The binder, a nanobody, covered a surface of the 3-oxoacyl-[acyl-carrier-protein] reductase MabA from Nocardia flavorosea made up of the N-terminal segment, glycine-containing loops, neighbouring helix ends and a little of one strand. All structures and outcomes were computed rather than measured, with the effect of each mutation judged from the predicted interface.

Target sequence: MTGTRLAGKTVLVTGVGQGIGRGTALALAKEGAQVVLCGRTKSKCDAVVGEFESFGGVGLSLACDVANRADVDRTVAAAVEHFGALDGLVNNAAGSVHRLLADTTDEDVD

Starting nanobody: EVQLVESGGGLVQAGGSLRLSCVASGITISNNLLAWYRQPPGNERDWVATIFRDRLNYADSVKGRFTVSRDNAKNTLYLQMNSLEPEDTATYYCWDNRRNIWGQGTLVTVSS

Here is the predicted structure of the unmutated complex.
């Protein structure tokens, strides 16, 4: 981890469980962000968080169907509980779940 | 007023040990993401070790030789360095992620 541009920021990255957004998640973590990853397949998100360990990054992985409001609410709540904030969102599943960003924005803040 | 201060650096022969300390003032470091970095002479700052809550991670180059720990009562981060090699020669910095602040650094020189 050589960058600190995002130090102190917590960012949610969606769509990671299908391989989409792995590169984005790694890039954010390398810049000092605390990265919350969600996707349909938790074990794939777990694997990406495990890759953070090689450069001192930190993350939280969750199974989350981004079309399911309860899953999204739980993911946001877990991010805030674990890291104390949620400062940003990268929606790699935007083409798959058209309403996610609008709904997530309404429910981002605790 | 917020400050991290490293100490414990010095000259040591290869195979030796040192313990570095990083004392925080003006902030409480419990539960923070904290890290040790090092900057070899003429090079960029490299990640060494990270502690977040009860999770510890190490760079491959120091794994098994270095141990990071935290004493919340003393508001202090530690780096125990064993089996030191000349390639470990660097200025060592502690870093607090939440406020993106660095200490002044403590020089470690490992002679062959």
């Amino acid at each position: 981890m050589t960058g600190t541009r995002l130090a102190g920021k917590t960012v949610l990255v969606t769509g990671v469980g299908q391989g989409i957004g792995r590169g984005t998640a790694l890039a954010l973590a390398k810049e000092g962000a605390q990265v919350v990853l969600c996707g349909r397949t938790k074990s794939k998100c777990d694997a990406v968080v495990g890759e953070f360990e090689s450069f001192g990054g930190v993350g939280l992985s969750l199974a989350c169907d981004v079309a399911n409001r309860a899953d999204v609410d739980r993911t946001v709540a877990a991010a805030v509980e674990h890291f104390g904030a949620l400062d940003g969102l990268v929606n790699n599943a935007a083409g798959s779940v058209h309403r996610l960003l609008a709904d997530t924005t309404d429910e981002d803040v605790d | 007023e917020v400050q991290l201060v490293e100490s414990g650096g010095g000259l040591v022969q290869a195979g030796g040990s040192l313990r570095l300390s990083c004392v925080a003032s003006g902030i409480t470091i419990s539960n923070n993401l904290l890290a040790w970095y090092r900057q070899p002479p003429g090079n960029e700052r490299d990640w060494v070790a990270t502690i977040f809550r009860d999770r510890l991670n190490y760079a491959d180059s120091v794994k098994g030789r270095f141990t990071v720990s935290r004493d919340n009562a003393k508001n202090t981060l530690y780096l125990q360095m064993n089996s030191l090699e000349p390639e470990d020669t660097a200025t060592y910095y502690c870093w607090d992620n939440r406020r993106n602040i660095w200490g002044q650094g403590t020089l470690v020189t490992v002679s062959s």

Residues are numbered sequentially along each chain, not by an antibody scheme. In the starting model, the binder's CDR3 lay along the target's N-terminal segment, CDR2 reached the helices bearing target Glu53 and His82, and CDR1 met target Val58. Framework residues Tyr37 and Trp47 rested against target Met1 and Ser54 to Gly56, respectively. This nanobody was the first working design, the best sequence so far, from which each candidate was made and against which it was judged.

## Candidate 1: F52N

F52N made predicted binding much weaker. In the binder's CDR2, Phe52 had rested against target Val58, His82 and Phe83, whereas the asparagine variant could not be placed reliably. A small polar amide probably cannot stand in for a ring on this largely nonpolar patch.

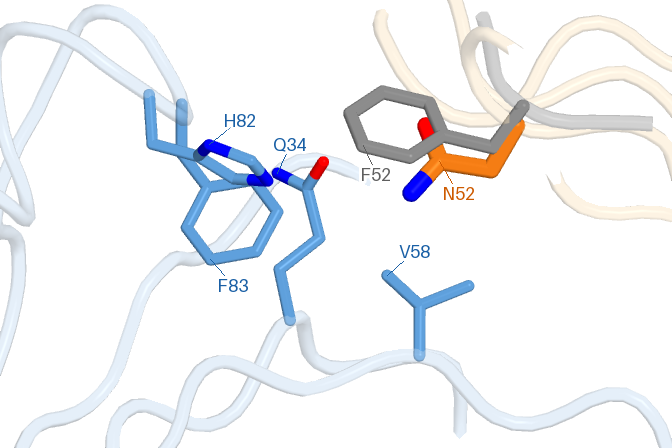
F52N beside target Val58, His82 and Phe83, with the old side chain in gray, the new one in orange and target residues in blue. Only one of the repeated predictions is pictured each time, with dashes for its possible hydrogen bonds; the description keeps to bonds found in a majority of the models.

## Candidate 2: L33R, F52I and R99G

With L33R, F52I and R99G, the nanobody was predicted to bind far more weakly. Binder Leu33 and Phe52 had both touched target Val58, while Arg99 in CDR3 had no consistent partner. No dependable complex emerged. Disrupted nonpolar contact is a plausible cause, but the mutations' effects could not be separated.

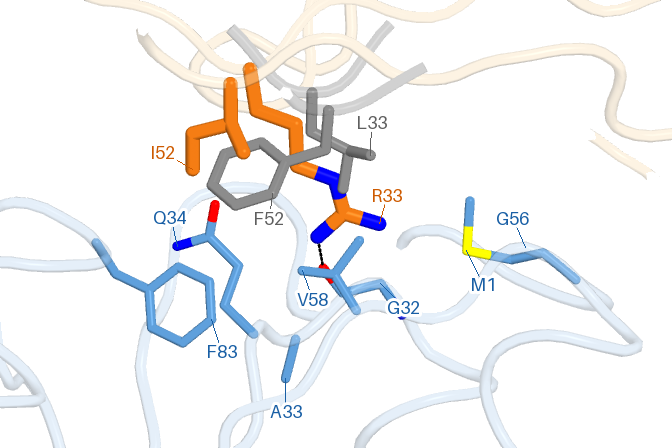
L33R and F52I near target Gln34, Val58 and Phe83.

## Candidate 3: N97M

Predicted binding was weaker with N97M. Asn97, in the binder's CDR3, had touched target Ala7 and hydrogen-bonded through its side chain to the backbone of Gly8 and Gly32. Methionine kept only the main-chain bond to Gly8 from that set. It also reached target Val58, and binder Arg98 gained a bond to the backbone of target Phe83, but these additions apparently did not repay the loss of the amide.

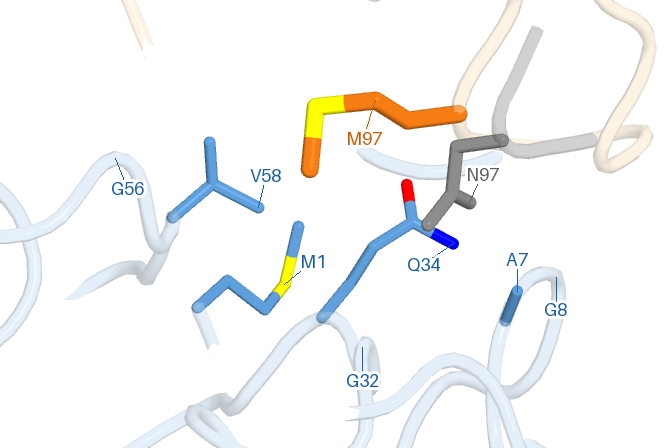
N97M among target Ala7, Gly8, Gly32 and Val58.

## Candidate 4: N97D

N97D weakened predicted binding sharply, leaving the binder's position uncertain. Aspartate has nearly the shape of asparagine, but is charged and cannot donate hydrogen bonds. The result suggests that the backbone of target Gly8 and Gly32 needs a donor here.

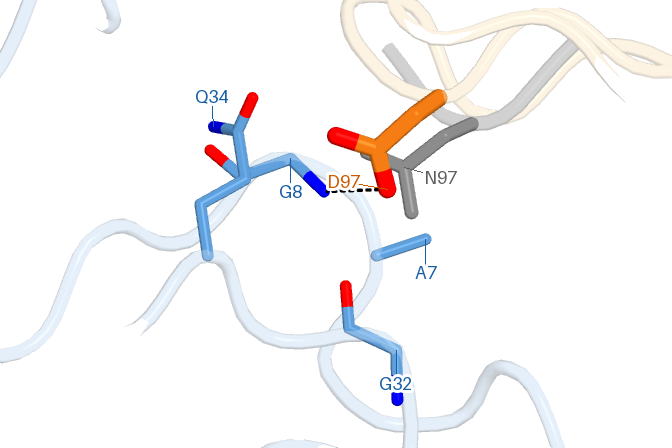
N97D beside target Ala7, Gly8 and Gly32.

## Candidate 5: N57Y, W95M and R98T

Combining N57Y, W95M and R98T gave much weaker predicted binding. Binder Asn57 had touched target Glu53, Trp95 had spread across Met1, Thr4 and Ala7, and Arg98 had only grazed Gly8. The new complex was too uncertain to interpret. Losing the broad indole surface may have mattered, though it was not tested alone.

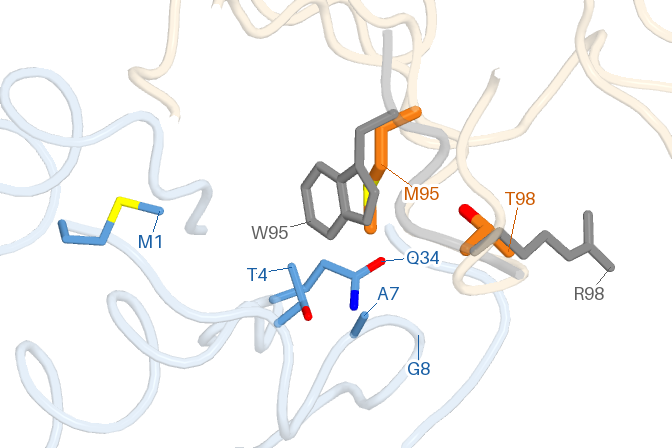
W95M and R98T near target Met1, Thr4, Ala7 and Gly8.

## Candidate 6: R98N

The R98N variant was predicted to bind much more weakly, and no reliable arrangement was found for it. The marginal contact between Arg98, in the binder's CDR3, and target Gly8 does not explain so large a loss.

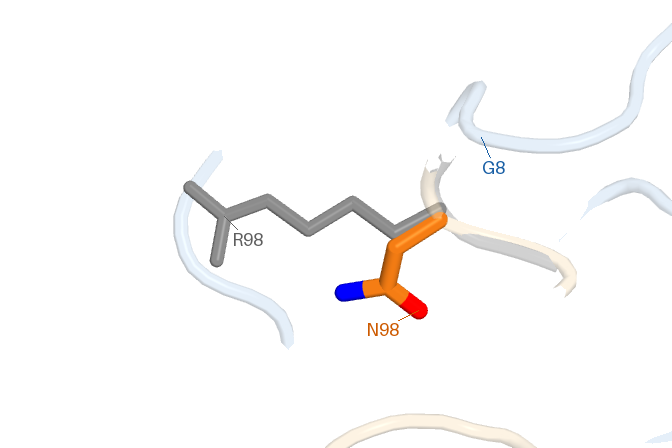
R98N near target Gly8, with the variant laid onto the earlier design's pose.

## Candidate 7: L33K

L33K caused a large drop in predicted binding. Leu33 in CDR1 had made nonpolar contact with target Val58, and with lysine the binder had no well-defined placement. A positive charge may be poorly accommodated beside that valine, which would also fit the arginine in candidate 2.

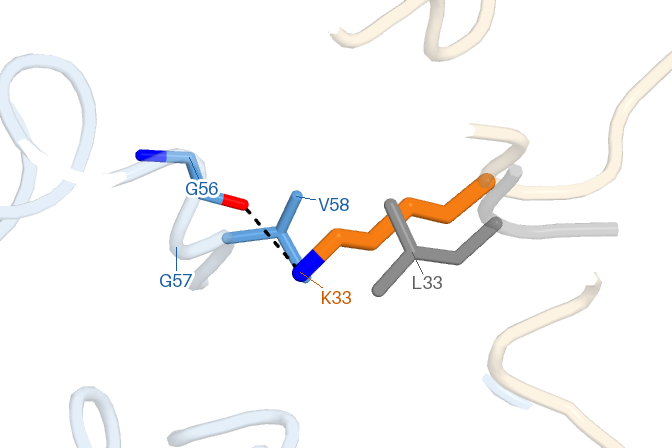
L33K beside target Gly56, Gly57 and Val58.

## Candidate 8: N57L

N57L made predicted binding stronger. In the binder's CDR2, leucine kept asparagine's contact with target Glu53 and extended it to Gly56. A nonpolar side chain probably fits better against the glutamate's carbon stem and the exposed glycine backbone. The mutation was carried into the working design.

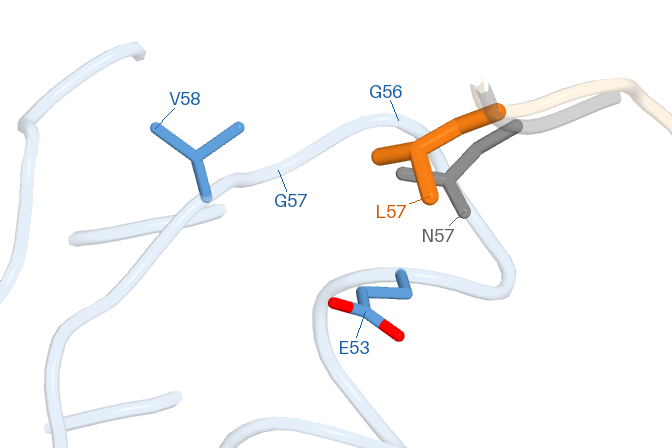
N57L beside target Glu53 and Gly56.

## Candidate 9: F52V

Predicted binding was far weaker with F52V. In the working design, binder Phe52 lay against target His82 and Phe83; the valine variant gave no trustworthy complex. Valine is nonpolar but short, suggesting that this position needs reach as well as hydrophobicity.

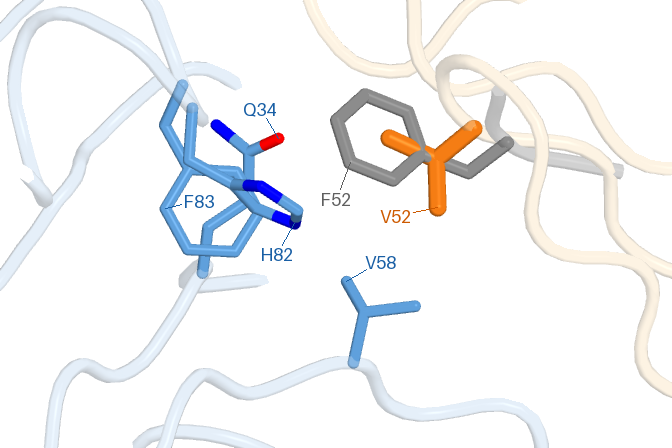
F52V near target Val58, His82 and Phe83.

## Candidate 10: N97D

N97D, now made alongside binder Leu57, again left predicted binding much weaker. The bonds from Asn97 to target Gly8 and Gly32 had persisted in the working design, and aspartate once more left the complex undefined, consistent with the need for a donor.

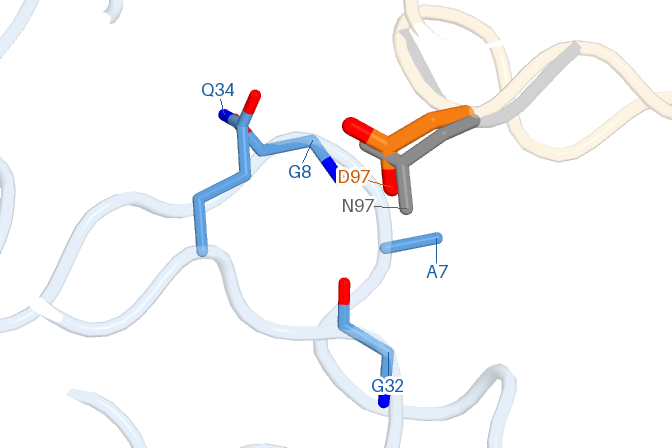
N97D near target Gly8 and Gly32, superimposed on the earlier design's pose.

## Candidate 11: N97I

With N97I, the nanobody was predicted to bind far more weakly. Isoleucine preserved the main-chain bond to target Gly8 but lost the Ala7 contact and the side-chain bonds to Gly8 and Gly32. Elsewhere, binder Leu57 left target Gly56, and binder Asn100 lost its bond to the backbone of target Thr4. New contacts from binder Leu33 to target Gln34 and from binder Arg98 to the target Phe83 backbone did not compensate. The branched side chain may have shifted the wider interface.

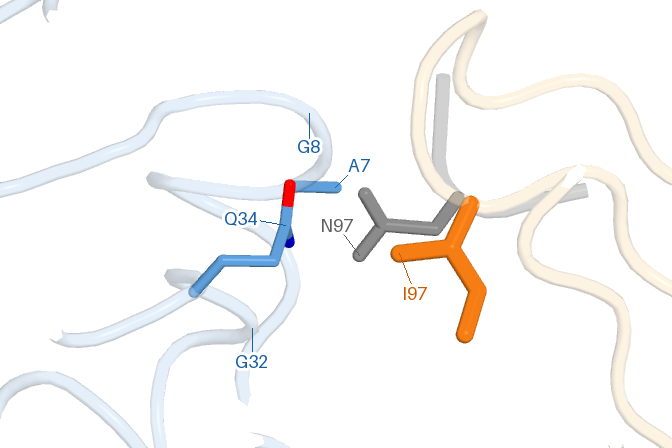
N97I beside target Ala7, Gly8, Gly32 and Gln34.

## Candidate 12: F52M, L57W and N100D

Together, F52M, L57W and N100D greatly weakened predicted binding. The replaced binder residues had met target His82 and Phe83, Glu53 and Gly56, and Thr4 and Ala7, respectively. With CDR2 and CDR3 both altered and no credible complex to inspect, the loss could not be assigned to one mutation.

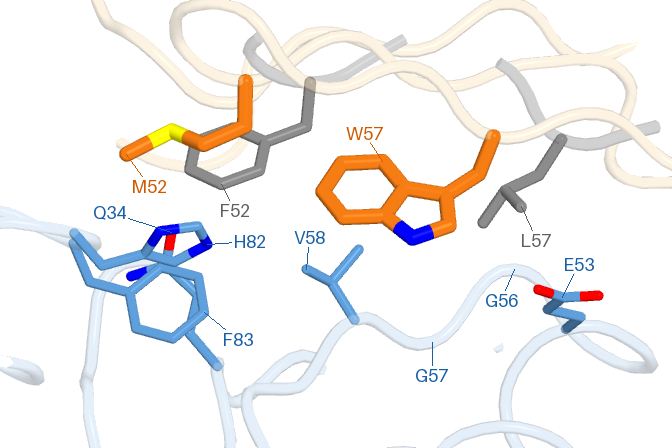
F52M and L57W near target Glu53, Gly56, His82 and Phe83.

## Candidate 13: F52I, R55M and L57F

The candidate carrying F52I, R55M and L57F was predicted to bind much more weakly. These CDR2 mutations removed the ring facing target His82 and Phe83, took away the charge that paired with Glu53, and added bulk near Gly56. Any of them could have contributed, and the binder's placement was unresolved.

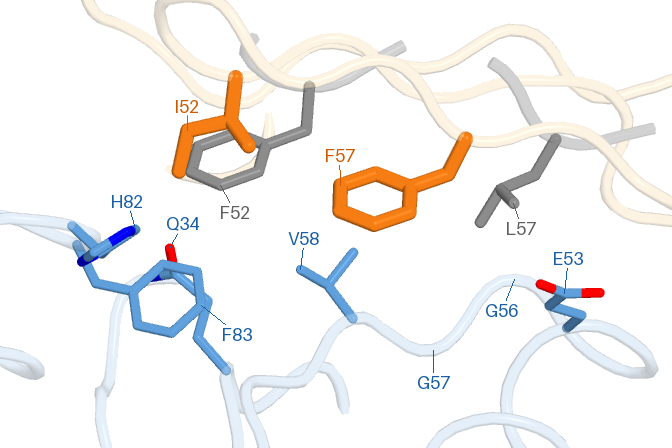
F52I and L57F near target Glu53, Gly56, His82 and Phe83.

## Candidate 14: L33Y

The L33Y variant was predicted to bind more tightly. Tyrosine in CDR1 kept leucine's contact with target Val58, added one with Gln34 and hydrogen-bonded to the backbone of Gly56. An uncharged side chain with a polar tip seems to suit this border between nonpolar and polar surface. The working design now held Tyr33 and Leu57.

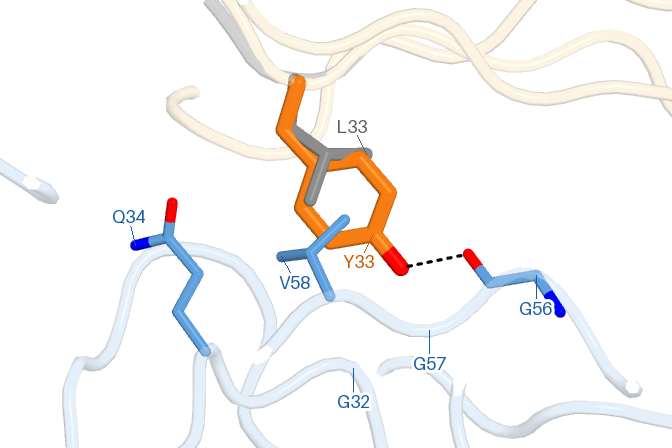
L33Y among target Gln34, Gly56 and Val58.

## Candidate 15: Y33Q, R53K and R98K

Combining Y33Q, R53K and R98K gave stronger predicted binding. Binder Gln33 stayed against target Val58, gave up tyrosine's bond to Gly56 and formed one with Gln34. Lys53, like the arginine before it, touched target His82 and bonded to its backbone, while Lys98 still only brushed target Gly8. Binder Asn100 also gained a bond to the side chain of target Thr4. The new hydrogen bonds may explain the gain, but no mutation was isolated. All three entered the working design.

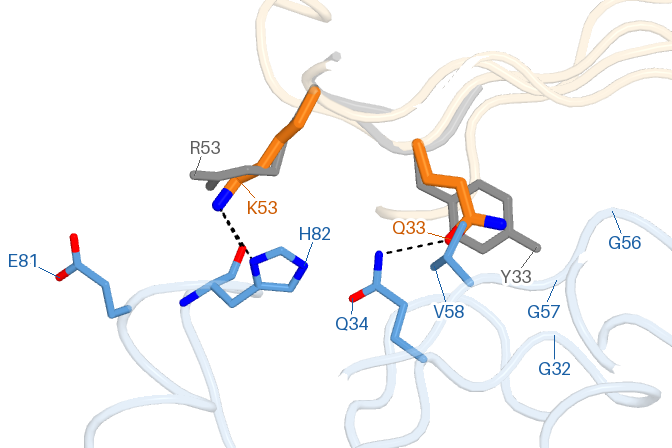
Y33Q and R53K near target Gln34, Val58 and His82.

## Candidate 16: F52D, L57H and N97S

Predicted binding fell steeply with F52D, L57H and N97S, and the model offered no reliable complex. The binder now presented a charge toward target Val58, His82 and Phe83, a polar ring toward Glu53 and Gly56, and a shorter side chain toward Gly8 and Gly32. Each is a plausible liability, but their shares are unknown.

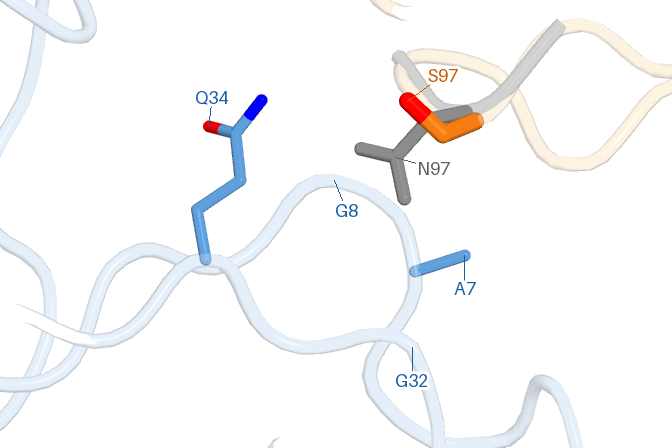
N97S near target Ala7, Gly8 and Gly32, overlaid on the earlier design's pose.

## Candidate 17: L57I, N97M and N100I

L57I, N97M and N100I together made predicted binding far weaker. The binder lost the CDR3 amides that bonded to target Thr4, Gly8 and Gly32, and its side chain facing Glu53 and Gly56 changed shape. No clear binding position remained. The missing amides are a likely cause, though this combination cannot establish it.

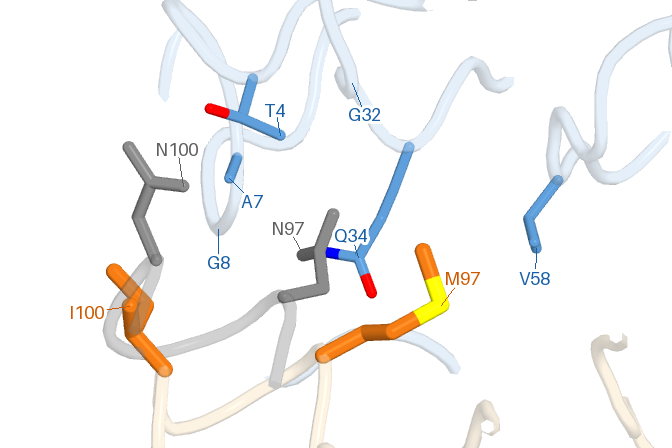
N97M and N100I near target Thr4, Ala7, Gly8 and Gly32.

## Candidate 18: R55K

R55K left predicted binding essentially unchanged. Lysine in CDR2 preserved the salt bridge with target Glu53, suggesting that either positive side chain can serve. The working design kept Arg55.

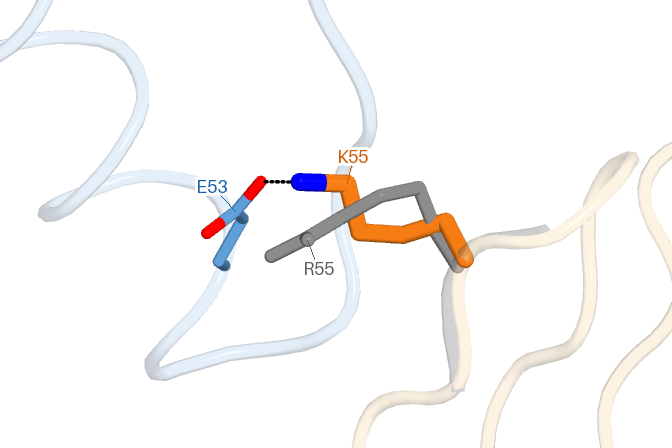
R55K beside target Glu53.

## Candidate 19: F52L

With F52L, the nanobody was predicted to bind more weakly. Leucine maintained contact with target Val58 and Phe83 but lost His82, while binder Lys53 gained a bond to the backbone of target Glu81. Leucine appears to replace only part of the ring's surface, and Phe52 was retained.

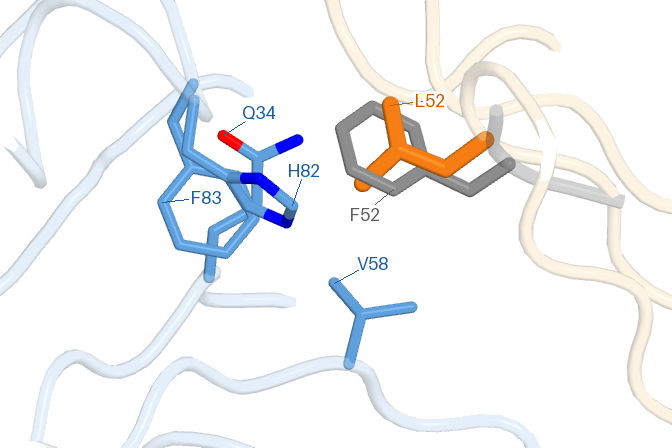
F52L near target Val58, His82 and Phe83.

## The final design

Candidate 15 was the best overall. It differed from the starting nanobody by L33Q, R53K, N57L and R98K and was predicted to bind much more tightly, through a confidently modelled interface.

Final sequence: EVQLVESGGGLVQAGGSLRLSCVASGITISNNQLAWYRQPPGNERDWVATIFKDRLLYADSVKGRFTVSRDNAKNTLYLQMNSLEPEDTATYYCWDNKRNIWGQGTLVTVSS

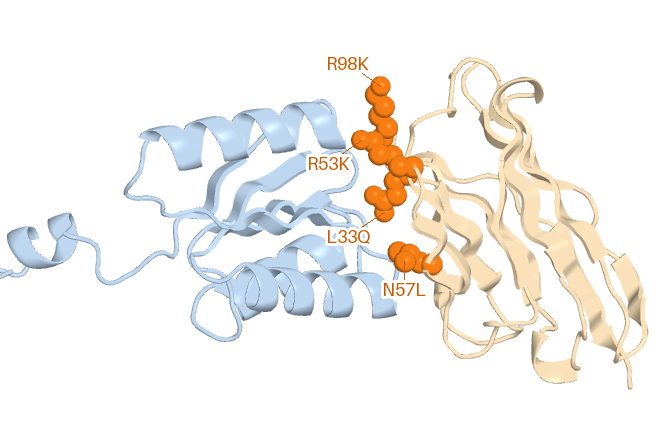
The final complex, with the target in pale blue, the binder in pale orange and side chains that differ from the start as orange spheres.

## What the target wants from a binder

The predictions favored an interface built on binder Phe52, whose ring covered target Val58, His82 and Phe83, and binder Asn97, whose amide bonded to the backbone of target Gly8 and Gly32. At binder position 33 they favored an uncharged, hydrogen-bonding side chain, glutamine or tyrosine, spanning target Gln34 and Val58, and at position 57 a leucine against target Glu53 and Gly56.

Arginine or lysine served at binder position 55, opposite target Glu53, and both made the same contacts with target His82 from position 53. Binder Trp95 and Asn100 held the target's N-terminal segment, although neither was mutated alone.

The predictions argued against a smaller or polar residue at binder position 52, an acidic or nonpolar one at 97, and a positive charge at 33. They also favored keeping arginine or lysine at 98, despite its scant contact with the target.